# Designing a nanobody against a RapZ C-terminal domain

The surface this nanobody covers combines a helical aromatic patch, a loop arginine, a tyrosine-lysine pair and a proline-rich tail. It belongs to a RapZ C-terminal domain-containing protein from a Chloroflexota bacterium. All structures and outcomes here come from computer prediction, and none is confirmed by experiment.

Target: MLLVVADIDRTAPRCAVSSFGYKHGPNSDADWVVDVRFLDNPFWVPELRPLTGLEEPVREFVMRQAAAGDFIQRLASLLGWTLQRGRDRGHNGLRVAVGCTGGRHRSVVMAEALAQQLRQQGIEVDLRHRDVERPDPR

Starting nanobody: EVKLVESGGGLVQPGGSLRLSCAASGSTLRIIEMGWYRQTPGKQRDLVADINDKGRTAYGDSVKGRFTISRDNTKNTVYLQMNSLKPEDTAVYYCYGEFFGDLGYWGQGTQVTVSS

Predicted complex (target, then binder):
């Protein structure tokens, strides 16, 4: 019997944002999967290779590319619009996965940037980095 | 679908050489990167060598100076020249390939055994 619990969707819009590496398997739990491999890969810069997208040098490398900011702005705008339409119909949120090759650099930076922009819109964001702590065979 | 076909593995004496090949075929052939990983029983796959679509290369520390990765763009094929082989190089060698707008793919693996 769920008389009380079933009607709690008056909360703020929610988005689960995750990052992943394609080489570690697809993300089949997401409603939206976005591929950010169009960005230059920090792996090919020796000083950046051992770092992750949680560290400033990698973040700077990715975000200085004009396409990174442009993509996040467009994606966050579309997601915010979509979440509002879903909320009007009783849907509480979306699961968005951001993928790159290894899931340590580009997808981590971009998922962080996406989460920041969605939160600025008043969206509750649960952020996870699926593969950032995997032992890097590289 | 993209298929990766590995060849060139086998048995070789220490100090010897082998050349591995990985040929890619399928409807999406714009290669972003291809490379070689190796695995010994009970361990995760380790990077051996990788090459991107601009010709930049990366090597695992244990193989630098002994192994050379190269590619033939006309055949979507990647080669691994393995020189000065050591018993520690014994492993199953897997090809990995990543293609524009598509998933990453693994080959079935080829055994390399370095034994005196």
């Amino acid at each position: 019997m769920l008389l009380v619990v079933a009607d709690i969707d008056r909360t703020a819009p929610r988005c689960a944002v995750s990052s992943f590496g394609y080489k570690h398997g697809p993300n089949s739990d997401a409603d939206w999967v976005v591929d950010v491999r169009f960005l230059d890969n920090p792996f090919w810069v020796p000083e950046l290779r051992p770092l992750t997208g949680l560290e400033e040098p990698v973040r700077e490398f990715v975000m200085r590319q004009a396409a990174a900011g442009d993509f996040i702005q467009r994606l966050a705008s579309l997601l915010g619009w979509t979440l509002q339409r879903g909320r009007d119909r009783g849907h509480n949120g979306l699961r968005v996965a951001v993928g790159c090759t290894g899931g340590r650099h580009r997808s981590v930076v971009m998922a962080e940037a996406l989460a920041q922009q969605l939160r600025q819109q008043g969206i509750e964001v649960d952020l996870r980095h699926r593969d950032v702590e995997r032992p890097d065979p590289r | 679908e993209v298929k990766l076909v590995e060849s060139g593995g086998g048995l070789v004496q220490p100090g010897g050489s082998l050349r591995l090949s990985c040929a890619a075929s399928g409807s999406t052939l714009r290669i972003i990167e291809m490379g070689w990983y190796r695995q010994t029983p009970g361990k995760q796959r380790d990077l051996v060598a990788d090459i991107n679509d601009k010709g930049r290369t990366a090597y695992g520390d244990s193989v630098k100076g002994r192994f050379t990765i190269s590619r033939d763009n006309t055949k979507n094929t990647v080669y691994l020249q393995m020189n000065s082989l050591k018993p520690e190089d014994t492993a199953v060698y897997y090809c990995y390939g990543e293609f524009f707008g598509d998933l990453g793919y693994w080959g079935q693996g080829t055994q390399v055994t370095v034994s005196s």

Numbering is sequential along each chain, without an antibody scheme, and residues are the binder's unless marked as the target's. At the start, CDR2 covers target F43 and W44, CDR3 meets target Y22, K23, R37 and T101, and the framework lies against the tail. Each variant is built on the running best and compared with it.

## CDR3 around target R37, and its neighbors

The first variant is D50F/E98Y. D50 rests against target W44, while E98 forms a salt bridge with target R37 and a hydrogen bond with target T101. Predicted binding is severely impaired, and the complex has no dependable pose. Tyrosine cannot replace the charge pairing, though D50F may also contribute.

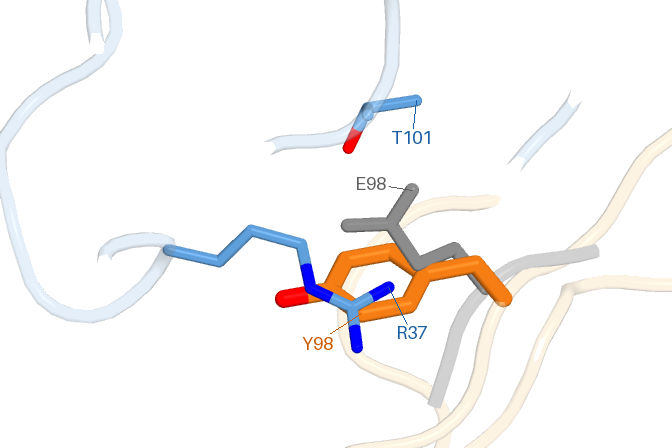
E98Y beside target R37 and T101, with the old side chain gray, the new one orange and target residues blue. Here and below, any dashes link polar atoms that lie close in one sampled model; a bond that most other predictions lack is treated as absent in the text.

I51Y/Y96L changes I51, which only grazes target W44, and Y96, which lies against target K23. The expected effect on affinity is detrimental. The binder's placement becomes uncertain, possibly because leucine offers the lysine's long side chain less surface than a ring does.

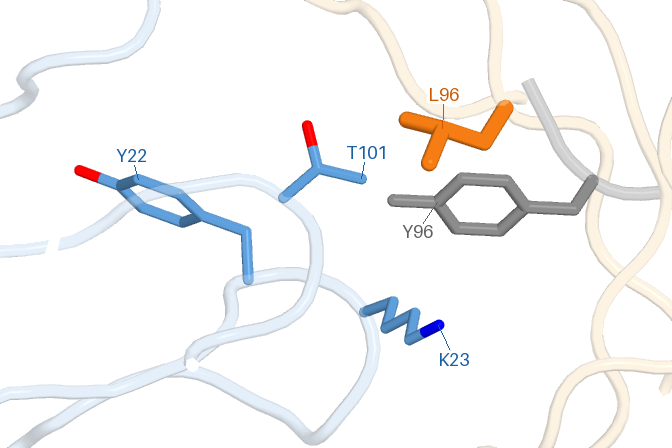
Y96L with target Y22, K23 and T101.

E98L/D102E replaces the salt-bridging glutamate and lengthens D102, which has a backbone hydrogen bond with target R37. The prediction places it far below the running best, without a reliable arrangement. Leucine is similar in size to glutamate but uncharged, and an acid at 102 evidently does not rescue the pair.

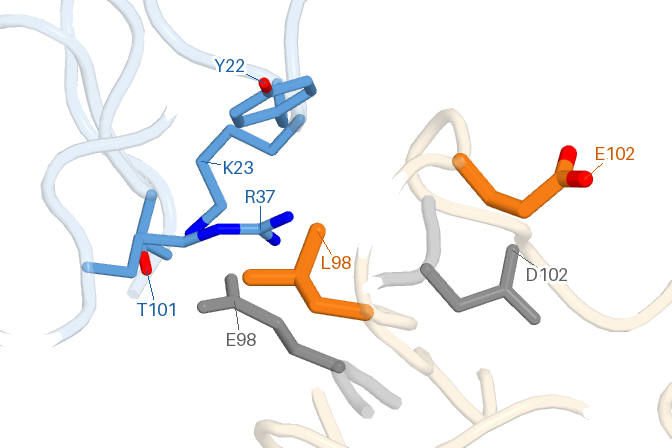
E98L/D102E with target Y22, K23, R37 and T101.

E98F/F100A pairs another replacement of that glutamate with trimming F100, which has no consistent target contact. Modelled binding appears greatly diminished, and no clear pose emerges. Phenylalanine could stack on an arginine in principle, but here it seems a poor trade for a carboxylate.

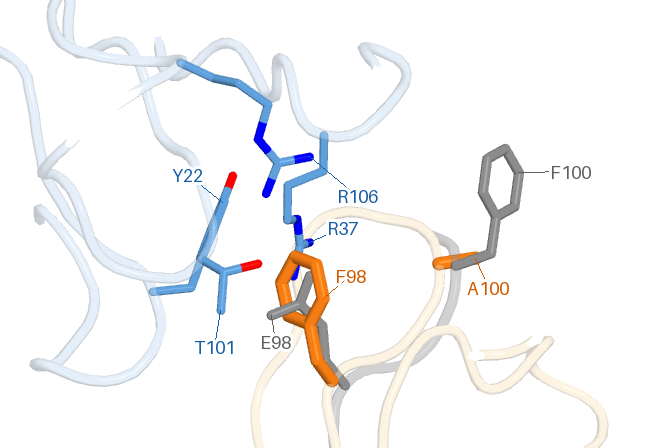
E98F/F100A laid onto the earlier design's pose, with target Y22, R37, T101 and R106.

D102Y/L103F puts rings in place of D102, backbone-bonded to target R37, and L103, which leans on target Y22. Were the binder to take on both, the predicted result would be a loss of binding. With the geometry unresolved, crowding of the loop is only a guess.

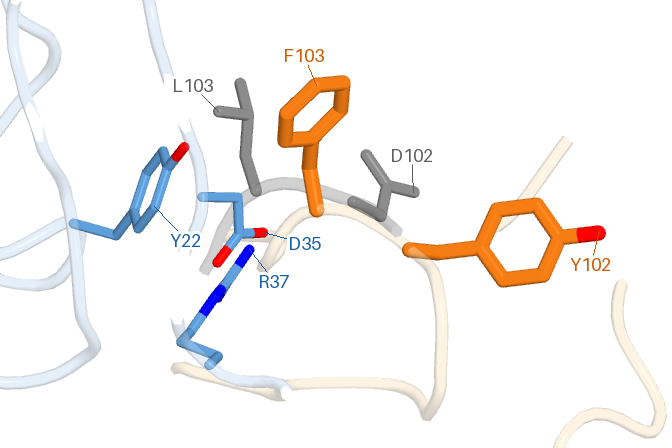
L103F/D102Y with target Y22, D35 and R37.

R56Y/E98A changes R56, which lies against target W44, and strips back the glutamate that holds target R37 and T101. Computed binding is badly impaired, with no trustworthy pose. All four variants replacing E98 fall steeply. Each has a second substitution, but the shared loss of the acid is the simplest explanation.

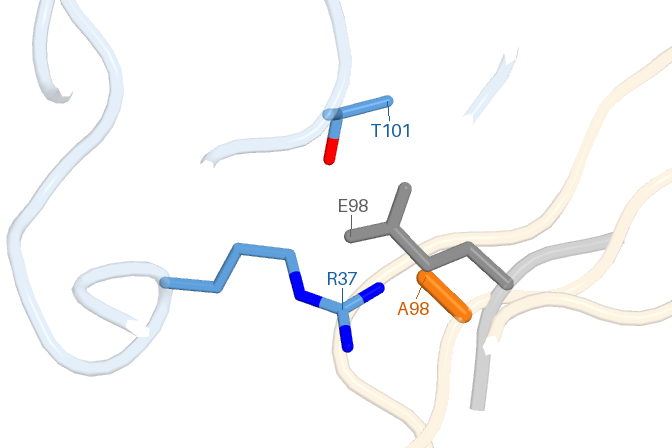
E98A with target R37 and T101.

## The target's aromatic patch and Y22/K23 loop

A58L/Y96Q enlarges A58, which sits against target F43 and W44, and removes the ring beside target K23. The predicted effect on affinity is unfavorable, and the docking is uncertain. Leucine may not fit at 58, although both variants lacking Y96 do worse, which also implicates the tyrosine.

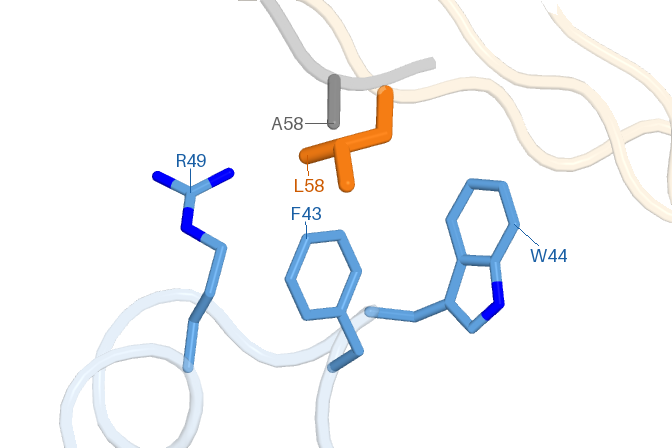
A58L with target F43, W44 and R49.

N52D/L103D introduces acids at N52, which contacts target W44, and L103, which contacts target Y22. The prediction puts it above the running best, so both are carried forward. D52 stays against the tryptophan, while D103 only brushes target Y22 and P26. Framework Y37 now touches target K23, and W106 hydrogen-bonds to that lysine's backbone. Losing the leucine may let this edge settle closer, but neither substitution is tested alone.

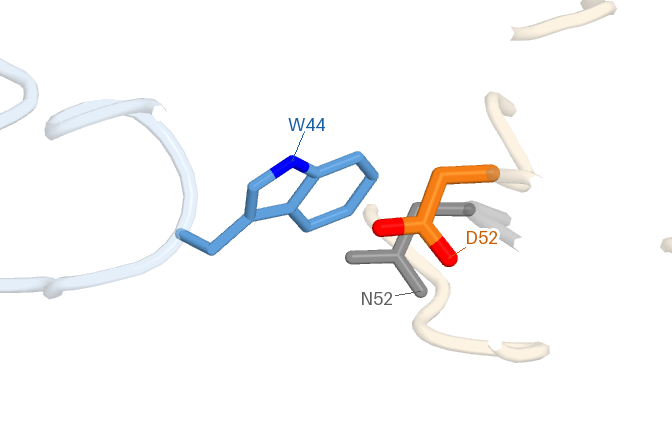
N52D with target W44.

G101M/D103N alters G101, which has a backbone hydrogen bond with target D35, and neutralizes D103 at the fringe of target Y22 and P26. Modelled binding appears unaffected, and the running best stays. M101 makes no lasting contact, and N103 still skims the tyrosine. Unless the effects cancel, neither the glycine's bond nor the charge at 103 seems essential.

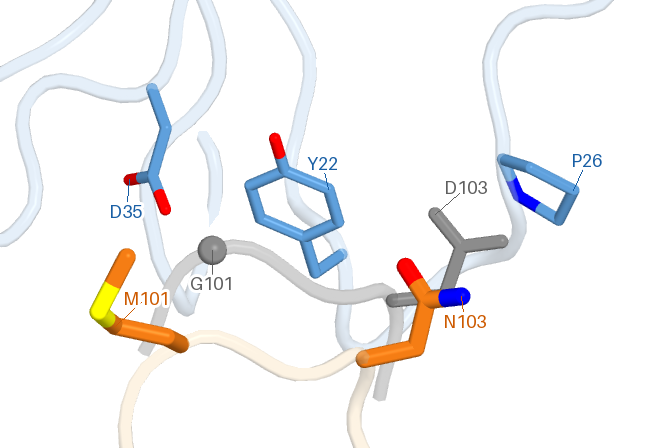
D103N/G101M with target Y22, P26 and D35.

D52P/F100L replaces D52, against target W44, and F100, still without a regular partner. Adopting it is predicted to cause a large loss of binding, and the pose is undetermined. Proline removes a polar group and constrains the backbone, which could distort CDR2, though F100L may share responsibility.

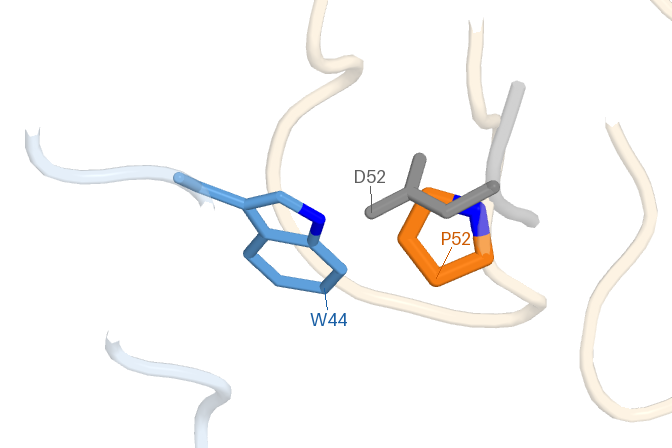
D52P with target W44.

E33S/D103Y changes two marginal contacts: E33 near target N41, W44 and T101, and D103 near target Y22 and P26. Predicted binding is preserved, and neither is kept. The pose shifts, with Y103 against target Y22 and S33 just reaching target W44. L47 gains packing with target F43 and P137, and D61 with target R138, but E98 loses packing with target R37. The gains and losses may simply balance.

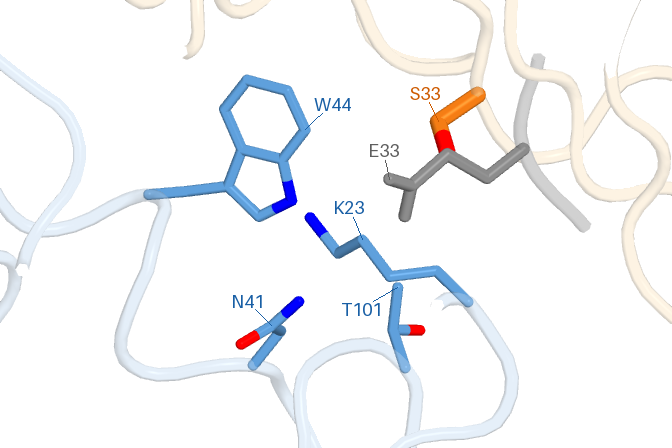
E33S with target K23, N41, W44 and T101.

## The CDR3 backbone

F99I/G104S replaces F99, in light contact with target R37, and G104, in light contact with target Y22. The expected effect on affinity is beneficial, and this becomes the running best. I99 makes a backbone hydrogen bond with target R37. S104 nestles against target Y22 and K23, bonding to the lysine's backbone, while W106 loses its bond there. F100 now meets target D35 and R37, and E33 meets target W44. Together, the branched residue and small polar one probably seat the loop more snugly.

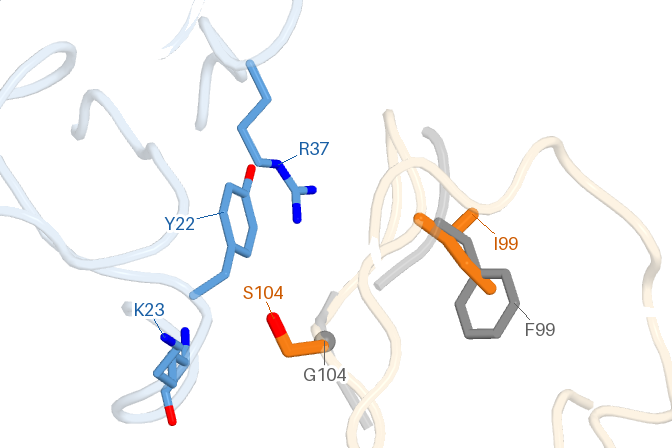
G104S/F99I with target Y22, K23 and R37.

D50A/D102Q removes two acids, D50 against target W44 and D102 with its backbone bond to target R37. The prediction places it above the running best, and both are retained. The same contacts persist, so they do not explain the gain. Plausibly alanine suits the indole better than a partly buried charge does, while a backbone interaction at 102 needs no acid.

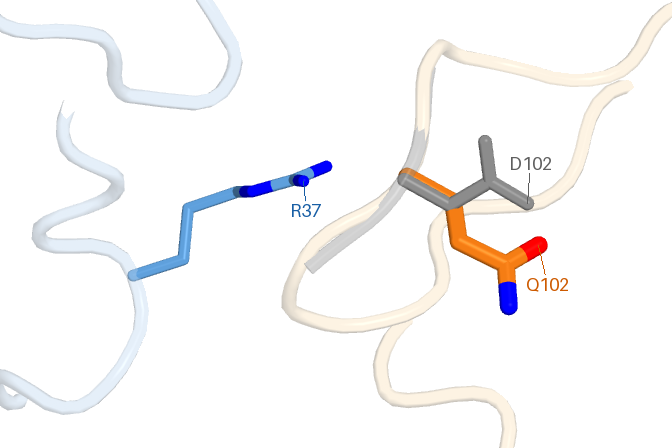
D102Q with target R37.

## CDR2 around target W44

T57W/Y59D changes T57, at the edge of target W44 and R49, and Y59, which grazes target R138. Modelled binding appears enhanced, making this the running best. W57 touches the same residues just as lightly, D59 has no stable partner, and A58 loses contact with target W44. The contacts leave the improvement unexplained.

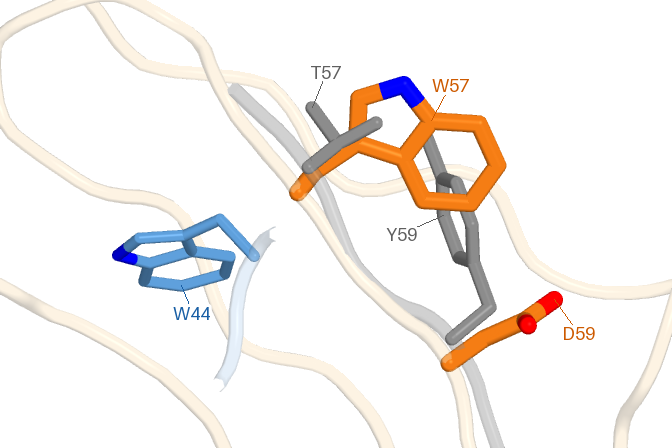
T57W/Y59D with target W44.

D52P/A58P replaces D52, which by now hydrogen-bonds to target W44 as well as resting on it, and A58, against target F43. The predicted result is a large loss of binding. P52, P58 and W57 all contact the tryptophan, but the hydrogen bond is gone. R56 loses both its salt bridge with target D40 and its contact with target W44, and Y37 leaves target K23. Added nonpolar contact apparently cannot repay these losses.

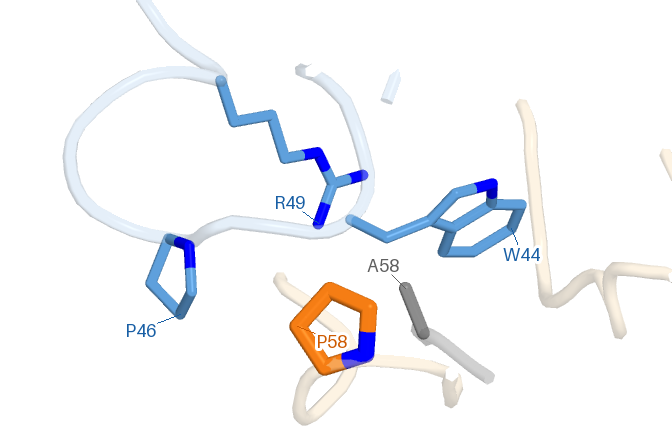
A58P with target W44, P46 and R49, the old binder laid onto the new pose.

D52S/F100G shortens the aspartate bonded to target W44 and removes the ring now covering target D35, R37 and F38. Computed binding is strongly impaired, with no credible pose. Serine may be too short to keep the bond, and glycine likely leaves a gap and a looser loop.

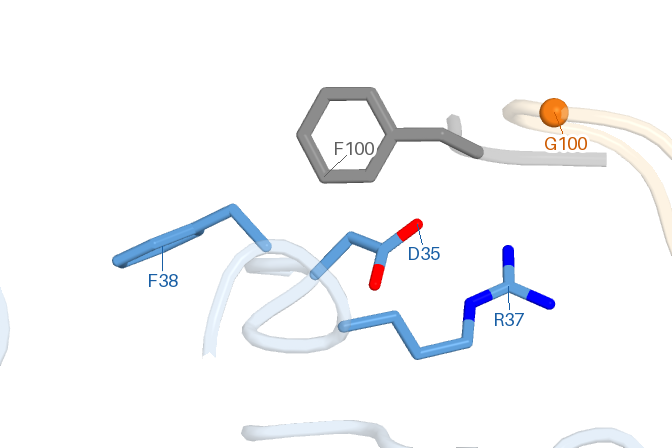
F100G with target D35, R37 and F38.

I32R/D52M changes I32, which lies against target R37, and again the aspartate at target W44. The expected effect on affinity is highly detrimental, and the complex is poorly defined. A new arginine could repel the target's, and methionine is a poor hydrogen-bond acceptor.

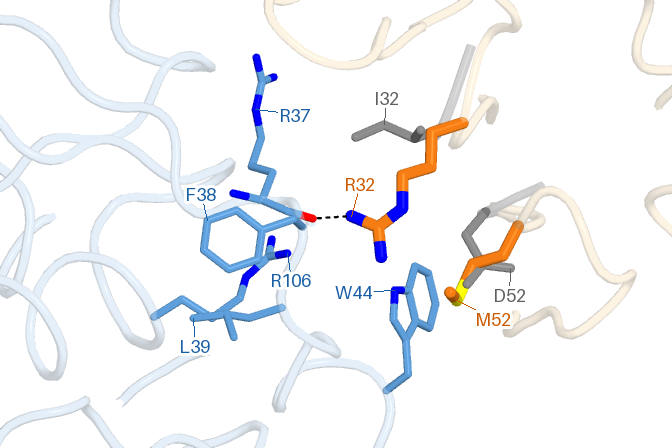
I32R/D52M with target R37, F38, L39, W44 and R106.

## What this target wants

The best design overall carries D50A/N52D/T57W/Y59D/F99I/D102Q/L103D/G104S. Its interface is confidently modelled, and it is predicted to bind far better than the start.

Final nanobody: EVKLVESGGGLVQPGGSLRLSCAASGSTLRIIEMGWYRQTPGKQRDLVAAIDDKGRWADGDSVKGRFTISRDNTKNTVYLQMNSLKPEDTAVYYCYGEIFGQDSYWGQGTQVTVSS

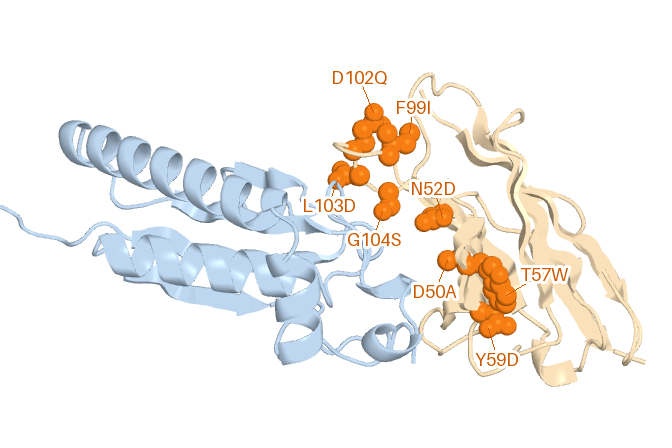
The whole final complex, target pale blue and binder pale orange, with side chains that differ from the start as orange spheres.

The predictions favor an acid at 98 to pair with target R37, surrounded by I32, the F100 ring and backbone hydrogen bonds from 99 and 102. At the aromatic patch of target F43 and W44, they favor small residues at 50 and 58, a hydrogen-bonding aspartate at 52, and R56 reaching target D40. Target Y22 and K23 suit a small polar residue at 104, with aromatics kept at 37, 96 and 106. Position 103 appears tolerant, accepting aspartate, asparagine or tyrosine.

They disfavor removing the charge at 98, replacing D52 with proline, serine or methionine, shrinking F100 or Y96, and placing a positive charge beside target R37. Because every variant carries two substitutions, the patterns that recur, especially at 98 and 52, deserve the most weight.